# Mutating a minibinder against a bacterial stress responsive protein

The surface this binder covers is mostly helical, with a few strand residues alongside that supply aromatic and other greasy side chains. It belongs to a stress responsive protein from Pseudomonadota, and the binder is a 90-residue miniprotein.

Target sequence: MILHIVLFTFKDGYSWQSPAALTAEAKSKDHPSHIQEIIAWMTGRNISDRDIAADFAVAGVFTDQAALQRYRVDPDHHVGATLWAKIATWQIIDIDLSADSCGVEGFHALMAVDSDSQD

Starting binder: SSMREKIRMLREAVKNRDAERIFKTLVMIFGNEEGALLKEIFDGESDEEIANIMRTVLNKVDDNASKEELLMALNDVMFKHFGQDYDSIF

Computed backbone of the complex, before any changes:
Amino acid sequence: MILHIVLFTFKDGYSWQSPAALTAEAKSKDHPSHIQEIIAWMTGRNISDRDIAADFAVAGVFTDQAALQRYRVDPDHHVGATLWAKIATWQIIDIDLSADSCGVEGFHALMAVDSDSQD
Amino acid sequence: SSMREKIRMLREAVKNRDAERIFKTLVMIFGNEEGALLKEIFDGESDEEIANIMRTVLNKVDDNASKEELLMALNDVMFKHFGQDYDSIF
């Protein structure tokens, strides 16, 4: 399984006061209802007051690289990605959850916490 | 109308630089939800810029393009317009 994380930083002139930011956030939250490759999903706004902090995060779990690639090219994802491209820059990390170095027990504990949010 | 007819309508709206008809035709192609998201993406662009962007999009497809092919072409052009390369898609 692959953990795909994206950190967004607003471009100059954009913030959570911007209608465009609310629209991009709403589309990111809606992706699981349209994209079947998504096994688990979370989004969240930054709460840090540090200059090095990003503004928003998305995290998704995918079966493998092929599933992640089908997600990446999905038309629904393309709309969301275009909304973010207008207002933000980003960094990504993809983590192989089957690798011994990733601490699989810790991740399973995080996924168990999220099991109630599917209701 | 067929997808081919809708693409031809979109080409005519672009030729006439008619941003309102461009958006109306995009709603006909993609539906109200996606059409509203595309309108948000273009918000703040002049009618001239919208027409130029859409001309670039329509140069990447022919009249037999699927809805999905048109959307992919639109995303590719818009990423470049916003200073992003499509290869950077998350």
């Amino acid at each position: 399984m692959i953990l795909h994380i994206v950190l967004f930083t607003f471009k100059d002139g954009y913030s959570w006061q911007s209608p465009a930011a609310l629209t991009a956030e709403a589309k990111s939250k809606d992706h699981p209802s349209h994209i079947q490759e998504i096994i688990a999903w979370m989004t969240g706004r930054n709460i840090s007051d540090r200059d090095i902090a990003a503004d928003f995060a998305v995290a998704g779990v995918f079966t493998d690289q092929a599933a992640l690639q089908r997600y990446r090219v999905d038309p629904d994802h393309h709309v969301g990605a275009t909304l973010w491209a207008k207002i933000a820059t980003w960094q990504i990390i993809d983590i192989d959850l089957s690798a011994d170095s990733c601490g699989v027990e810790g991740f399973h504990a995080l996924m168990a916490v999220d099991s109630d949010s599917q209701d | 109308s067929s997808m081919r007819e809708k693409i031809r309508m979109l080409r005519e709206a672009v030729k006439n630089r008619d941003a309102e008809r461009i958006f109306k035709t995009l709603v006909m192609i993609f539906g109200n939800e996606e059409g509203a998201l595309l309108k948000e993406i273009f918000d703040g662009e002049s009618d001239e810029e919208i027409a130029n962007i859409m001309r670039t999009v329509l140069n990447k497809v022919d009249d037999n393009a699927s809805k999905e092919e048109l959307l992919m072409a639109l995303n590719d052009v818009m990423f470049k317009h916003f200073g992003q390369d499509y290869d950077s898609i998350f």

All structures and binding outcomes here come from computation, and none from measurement. Each mutant is built on the best design so far, the incumbent, and compared with it. Mutations are always in the binder, and they carry forward only when a mutant becomes the incumbent.

## K24E/L37Q/N75G/F90H

Binder K24 has no steady contact, L37 lies against target K27 and V79, and N75 hydrogen-bonds to target H78 and T82. F90, the last residue, nestles among target V6, F8, H77, A81, W84 and W90.

The combination is predicted to be severely damaging, and no reliable complex emerges. Making two greasy contacts polar while removing a hydrogen-bonding side chain is probably too much.

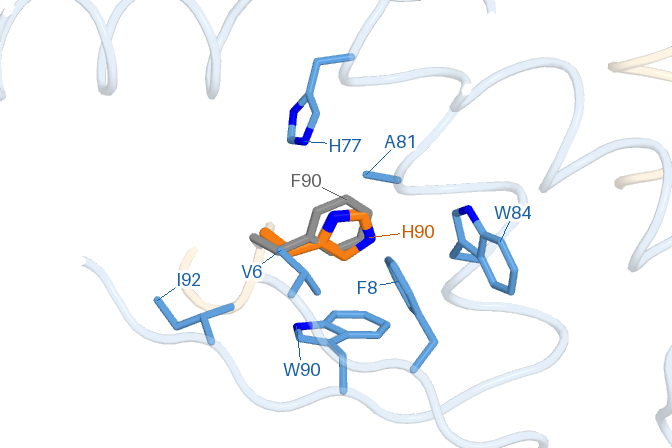
F90H near target F8, H77 and W90, with the old side chain gray, the new one orange and target residues blue. Here and below, any dashes link polar atoms that lie close in one sampled model; a bond that most other predictions lack is treated as absent in the text.

## E40A/E68D/F79Y/Q84D

Binder E40 rests on target A20, T23 and L83, while E68 grazes target P75. F79 covers target A81, T82, A85 and W90, and Q84 meets the last two and hydrogen-bonds to the target's A88 backbone.

Heavy damage is predicted, with no convincing placement of the binder. Shorter side chains may leave gaps, but no single mutation can be blamed.

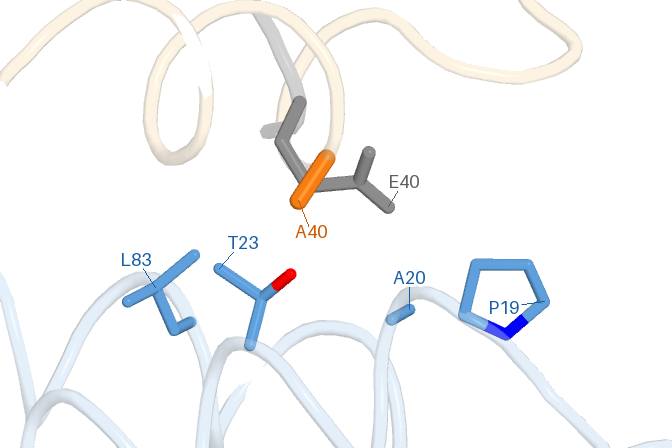
E40A beside target A20, T23 and L83.

## D43F/Q84D

Binder D43 makes a backbone hydrogen bond with target K86, and Q84 leans on target A85 and W90.

This pair is predicted to be very damaging, again leaving the binding mode uncertain. Both mutants carrying D84 fare badly, hinting that a short acid suits this nonpolar patch poorly.

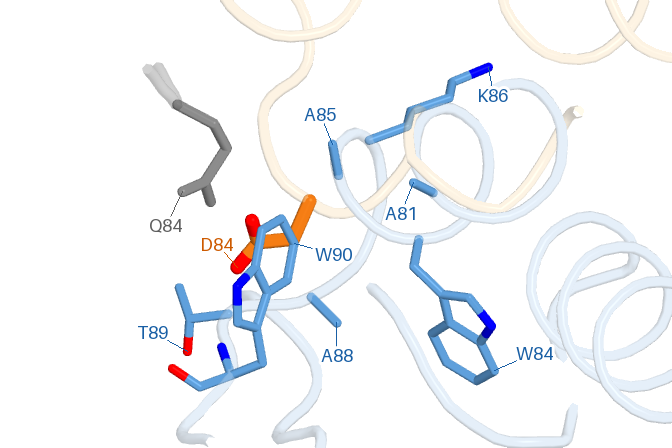
Q84D near target A85 and W90, with the mutant overlaid on the incumbent's pose.

## L37W/E68L/F79Y/F90Y

Binder L37 touches target K27 and V79, and E68 just reaches target P75. F79 lies over target A81 and T82, while F90 occupies the pocket around target F8 and W90.

The set is predicted to be advantageous and becomes the incumbent. W37 covers target V79 and L83 and hydrogen-bonds to the former's backbone, L68 settles on target P75, and Y90 keeps the pocket contacts. More buried nonpolar surface plausibly explains the shared gain.

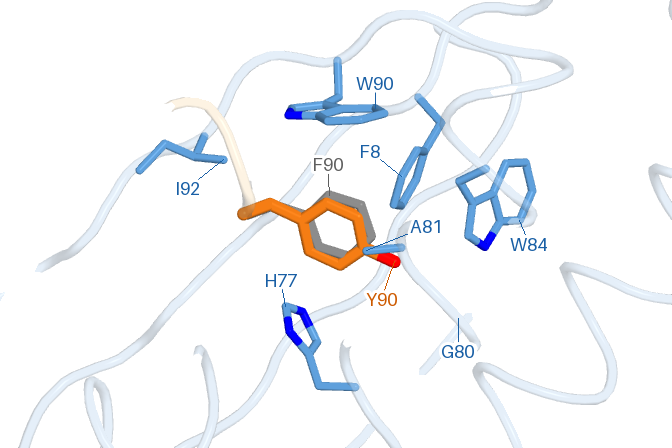
F90Y among target F8, H77, W84 and W90.

## M78A/Q84V

Binder M78 only brushes target T82, and Q84 sits against target A85 and W90.

The prediction is that these mutations are damaging. Both positions keep their partners, although binder Y79 trades target A85 and W90 for H78. The methionine may have been supporting the binder's own fold.

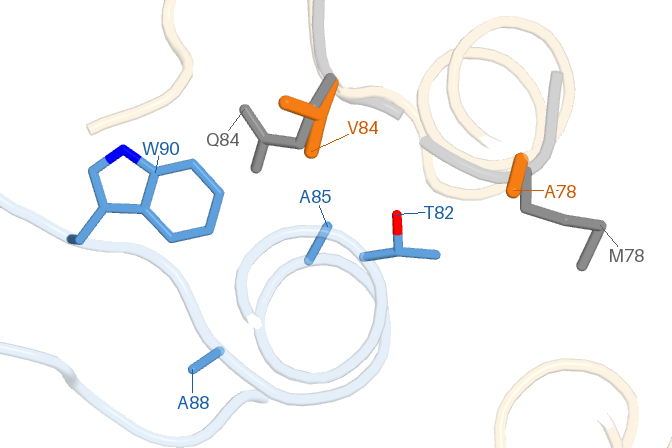
Q84V and M78A near target T82, A85 and W90.

## Q84V/I89V

Binder Q84 contacts target A85 and W90. I89 touches target H77, H78 and A81 and forms a backbone hydrogen bond with target R72.

This mutant is predicted to be advantageous and takes over as incumbent. V84 retains both partners, V89 keeps only the backbone bond, and binder Y79 now hydrogen-bonds to target H78. The smaller residue at 89 may make room there. Since both mutants contain Q84V, M78A looks the likelier culprit in the previous one.

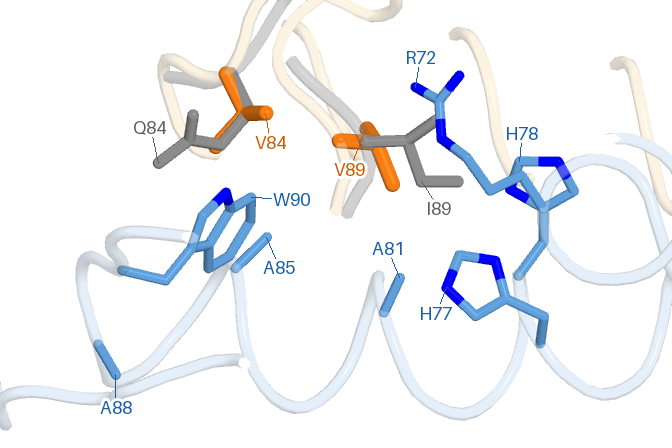
I89V and Q84V near target R72, H78, A85 and W90.

## Y79K/F82E

Binder Y79 spans target H78, A81 and T82. F82 lies on target A85 and K86, with a backbone hydrogen bond to target K11.

The double swap is predicted to be severely damaging and yields no dependable pose. Replacing two rings with charges probably strips the target helix of its hydrophobic cover.

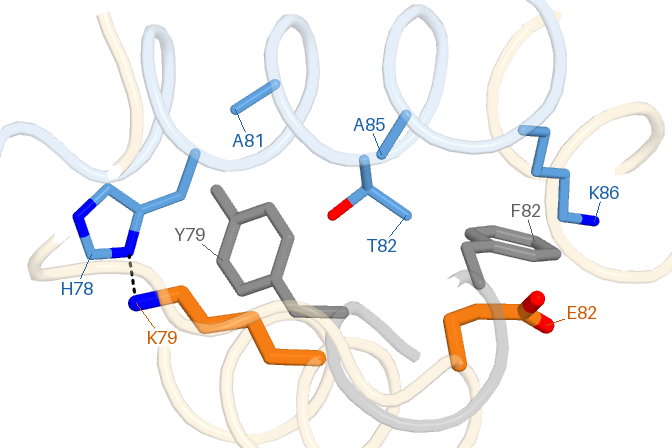
Y79K and F82E along target H78, T82, A85 and K86.

## E40D/I41V

Binder E40 touches target A20 and L83 and forms a salt bridge with target K86. I41 skims target T82, L83 and K86.

Shortening both is predicted to be damaging. V41 actually gains contact and D40 hydrogen-bonds to target T23, but the salt bridge disappears, perhaps because aspartate cannot reach as far.

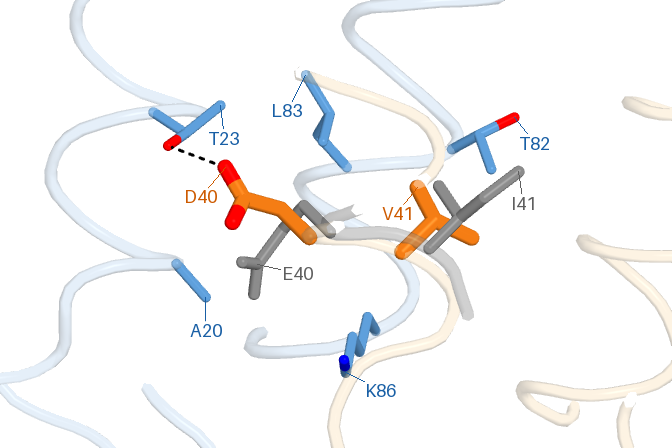
E40D and I41V near target T23, L83 and K86.

## W37E/F82Y

Binder W37 covers target V79 and L83, with hydrogen bonds to the former's backbone and to target T82. F82 rests on target A85 and K86.

Here the predicted damage is large. E37 gains a salt bridge with target K27 but gives up L83 and both hydrogen bonds, and Y82 loses the backbone bond to target K11. An exposed ion pair is probably poor compensation for a tryptophan.

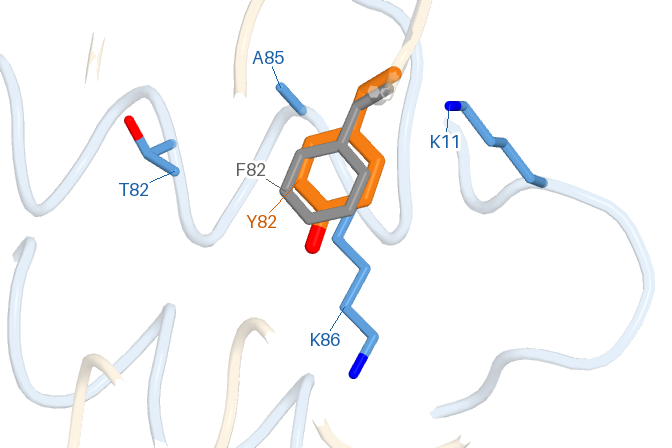
F82Y beside target K11, A85 and K86.

## D87E/Y90K

Binder D87 has only glancing contact with target R72, whereas Y90 fills the aromatic pocket.

The mutant is predicted to be highly damaging, with no credible docked arrangement. Lysine is the likelier cause, since burying a charge among rings is costly.

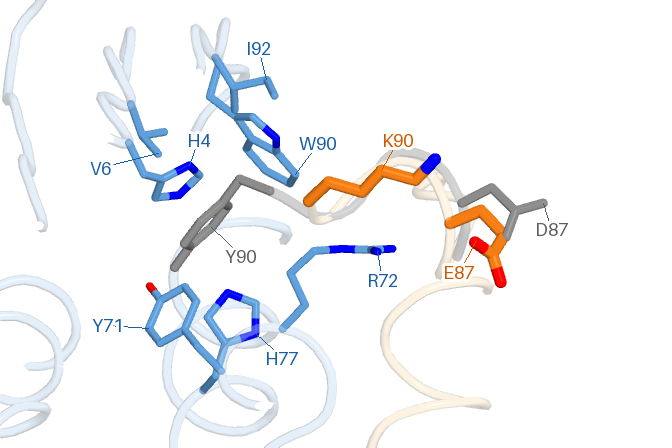
Y90K and D87E near target V6, R72, H77 and W90.

## L68E/Y79F/V89I/Y90F

These four restore starting residues. Binder L68 touches target P75, Y79 hydrogen-bonds to target H78, V89 bonds to target R72, and Y90 sits in the pocket.

Going back is predicted to be damaging. E68 has no steady partner and F79 leaves target H78, either of which could matter. I89 regains its packing, and F90 touches the same residues as tyrosine.

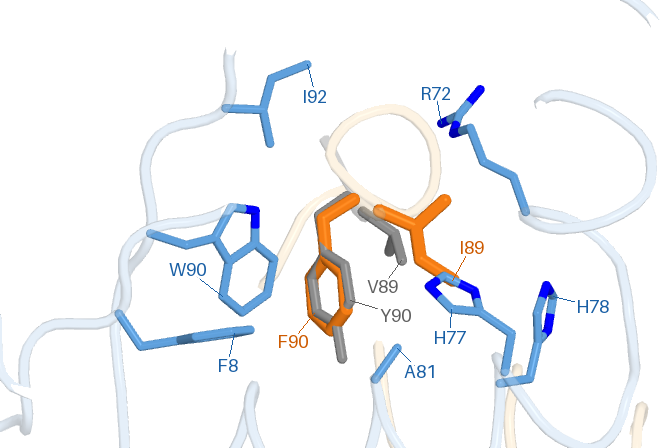
Y90F and V89I near target F8, H77, H78 and W90.

## L68V/Y90A

Binder L68 rests on target P75, and Y90 reaches target F8, H77 and their pocket neighbours.

Trimming both is predicted to be strongly damaging. V68 scarcely reaches the proline. A90 finds a backbone bond with target H4 but packs against only V6 and W90, so a largely emptied pocket is the probable cost.

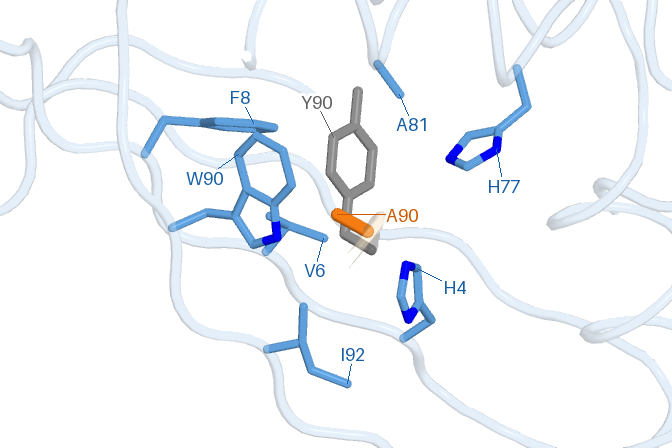
Y90A near target H4, V6, F8 and W90.

## E40D/M72F/Y79K/Y90I

Binder E40 pairs with target K86, M72 and Y79 both touch target H78, and Y90 holds the pocket.

Severe damage is predicted, and the binder finds no well-defined position. D40 and K79 have both appeared in poorer mutants, so this says little about isoleucine alone.

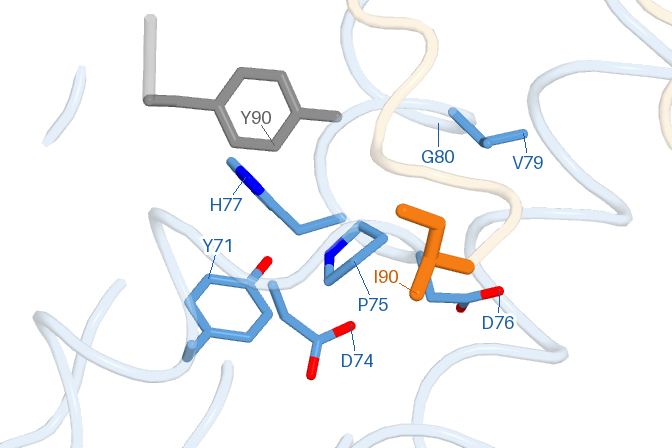
Y90I near target Y71, H77 and G80, with the mutant overlaid on the incumbent's pose.

## F82H/V89T

Binder F82 lies against target A85 and K86, and V89 contributes a backbone bond with target R72.

Despite the similar shapes, the pair is predicted to be very damaging. Those contacts survive, but the bond from position 82 to target K11 goes, as does binder W37's bond to target V79. As with tyrosine, a more polar ring may sit less well at 82.

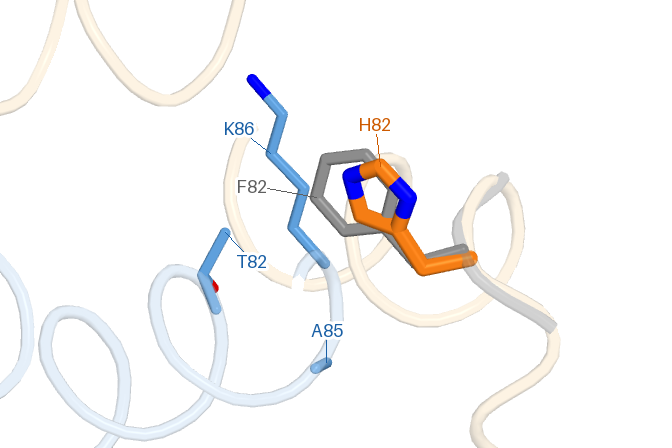
F82H beside target T82, A85 and K86.

## N75T/Y79M

Binder N75 touches target H78 and T82, while Y79 covers those two and A81, hydrogen-bonding to the histidine.

These mutations are predicted to be advantageous, giving a new incumbent. T75 now hydrogen-bonds to target H78, adds contact with target V79 and makes a backbone bond with target T82. M79 keeps the tyrosine's packing partners. The pair seems to divide the polar and greasy jobs more effectively.

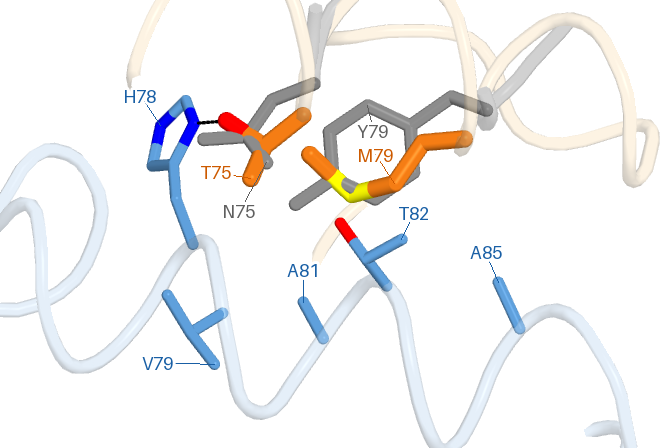
Y79M and N75T along target H78, V79, A81 and T82.

## E40R/I41M/Y86Q/Y90R

Binder E40 lies on target P19, A20 and T23, and I41 on target L83. Y86 grazes target Q69, R72 and V73, and Y90 occupies the pocket.

The set is predicted to be severely damaging. R90 enters the pocket but misses target A81 and W84, R40 loses a backbone bond with target K86, and Q86 has no stable partner. M41 gains contacts, which probably cannot offset a charge in the pocket.

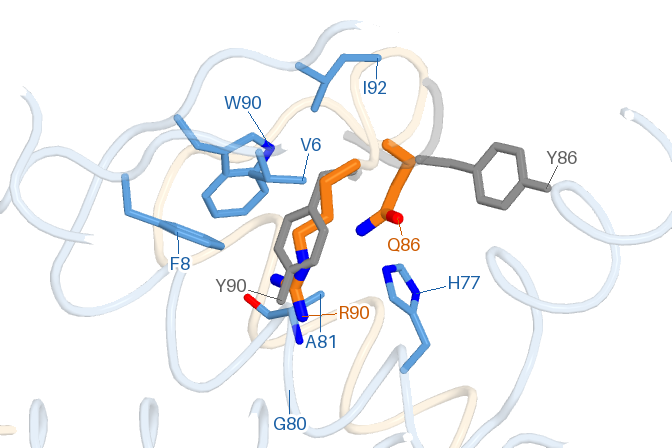
Y90R and Y86Q near target V6, F8, H77 and W90.

## What this target wants

The best design is the N75T/Y79M mutant. It differs from the start by L37W/E68L/N75T/F79M/Q84V/I89V/F90Y and is predicted to bind far better, with a confidently modelled interface.

Final binder: SSMREKIRMLREAVKNRDAERIFKTLVMIFGNEEGAWLKEIFDGESDEEIANIMRTVLNKVDDNASKLELLMALTDVMMKHFGVDYDSVY

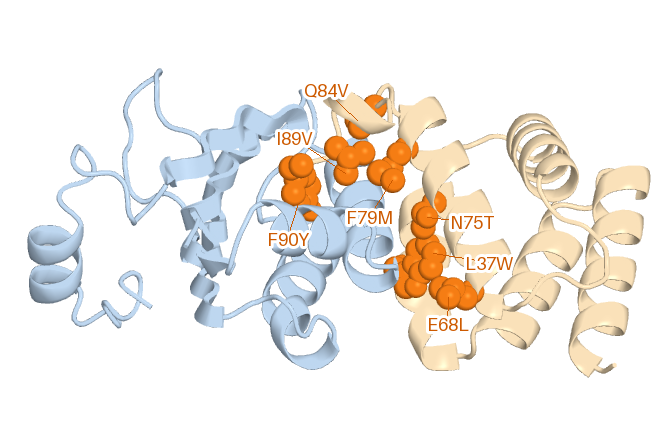
The final complex, with the target pale blue, the binder pale orange and side chains changed from the start as orange spheres.

Because mutations came in groups, individual preferences are inferences. The predictions favor tyrosine or phenylalanine at binder position 90, filling the pocket lined by target V6, F8, H77, A81, W84 and W90. Along the target helices, they favor nonpolar cover from binder L68, W37, M79, F82 and V84, over target P75, V79 and L83, A81, and A85. Binder T75 supplies a hydrogen bond to target H78, the full-length glutamate is preferred at 40, and valine suffices at 89.

The predictions disfavor charges at binder positions 37, 79, 82, 84 and 90, a more polar ring at 82, and anything that leaves the aromatic pocket empty.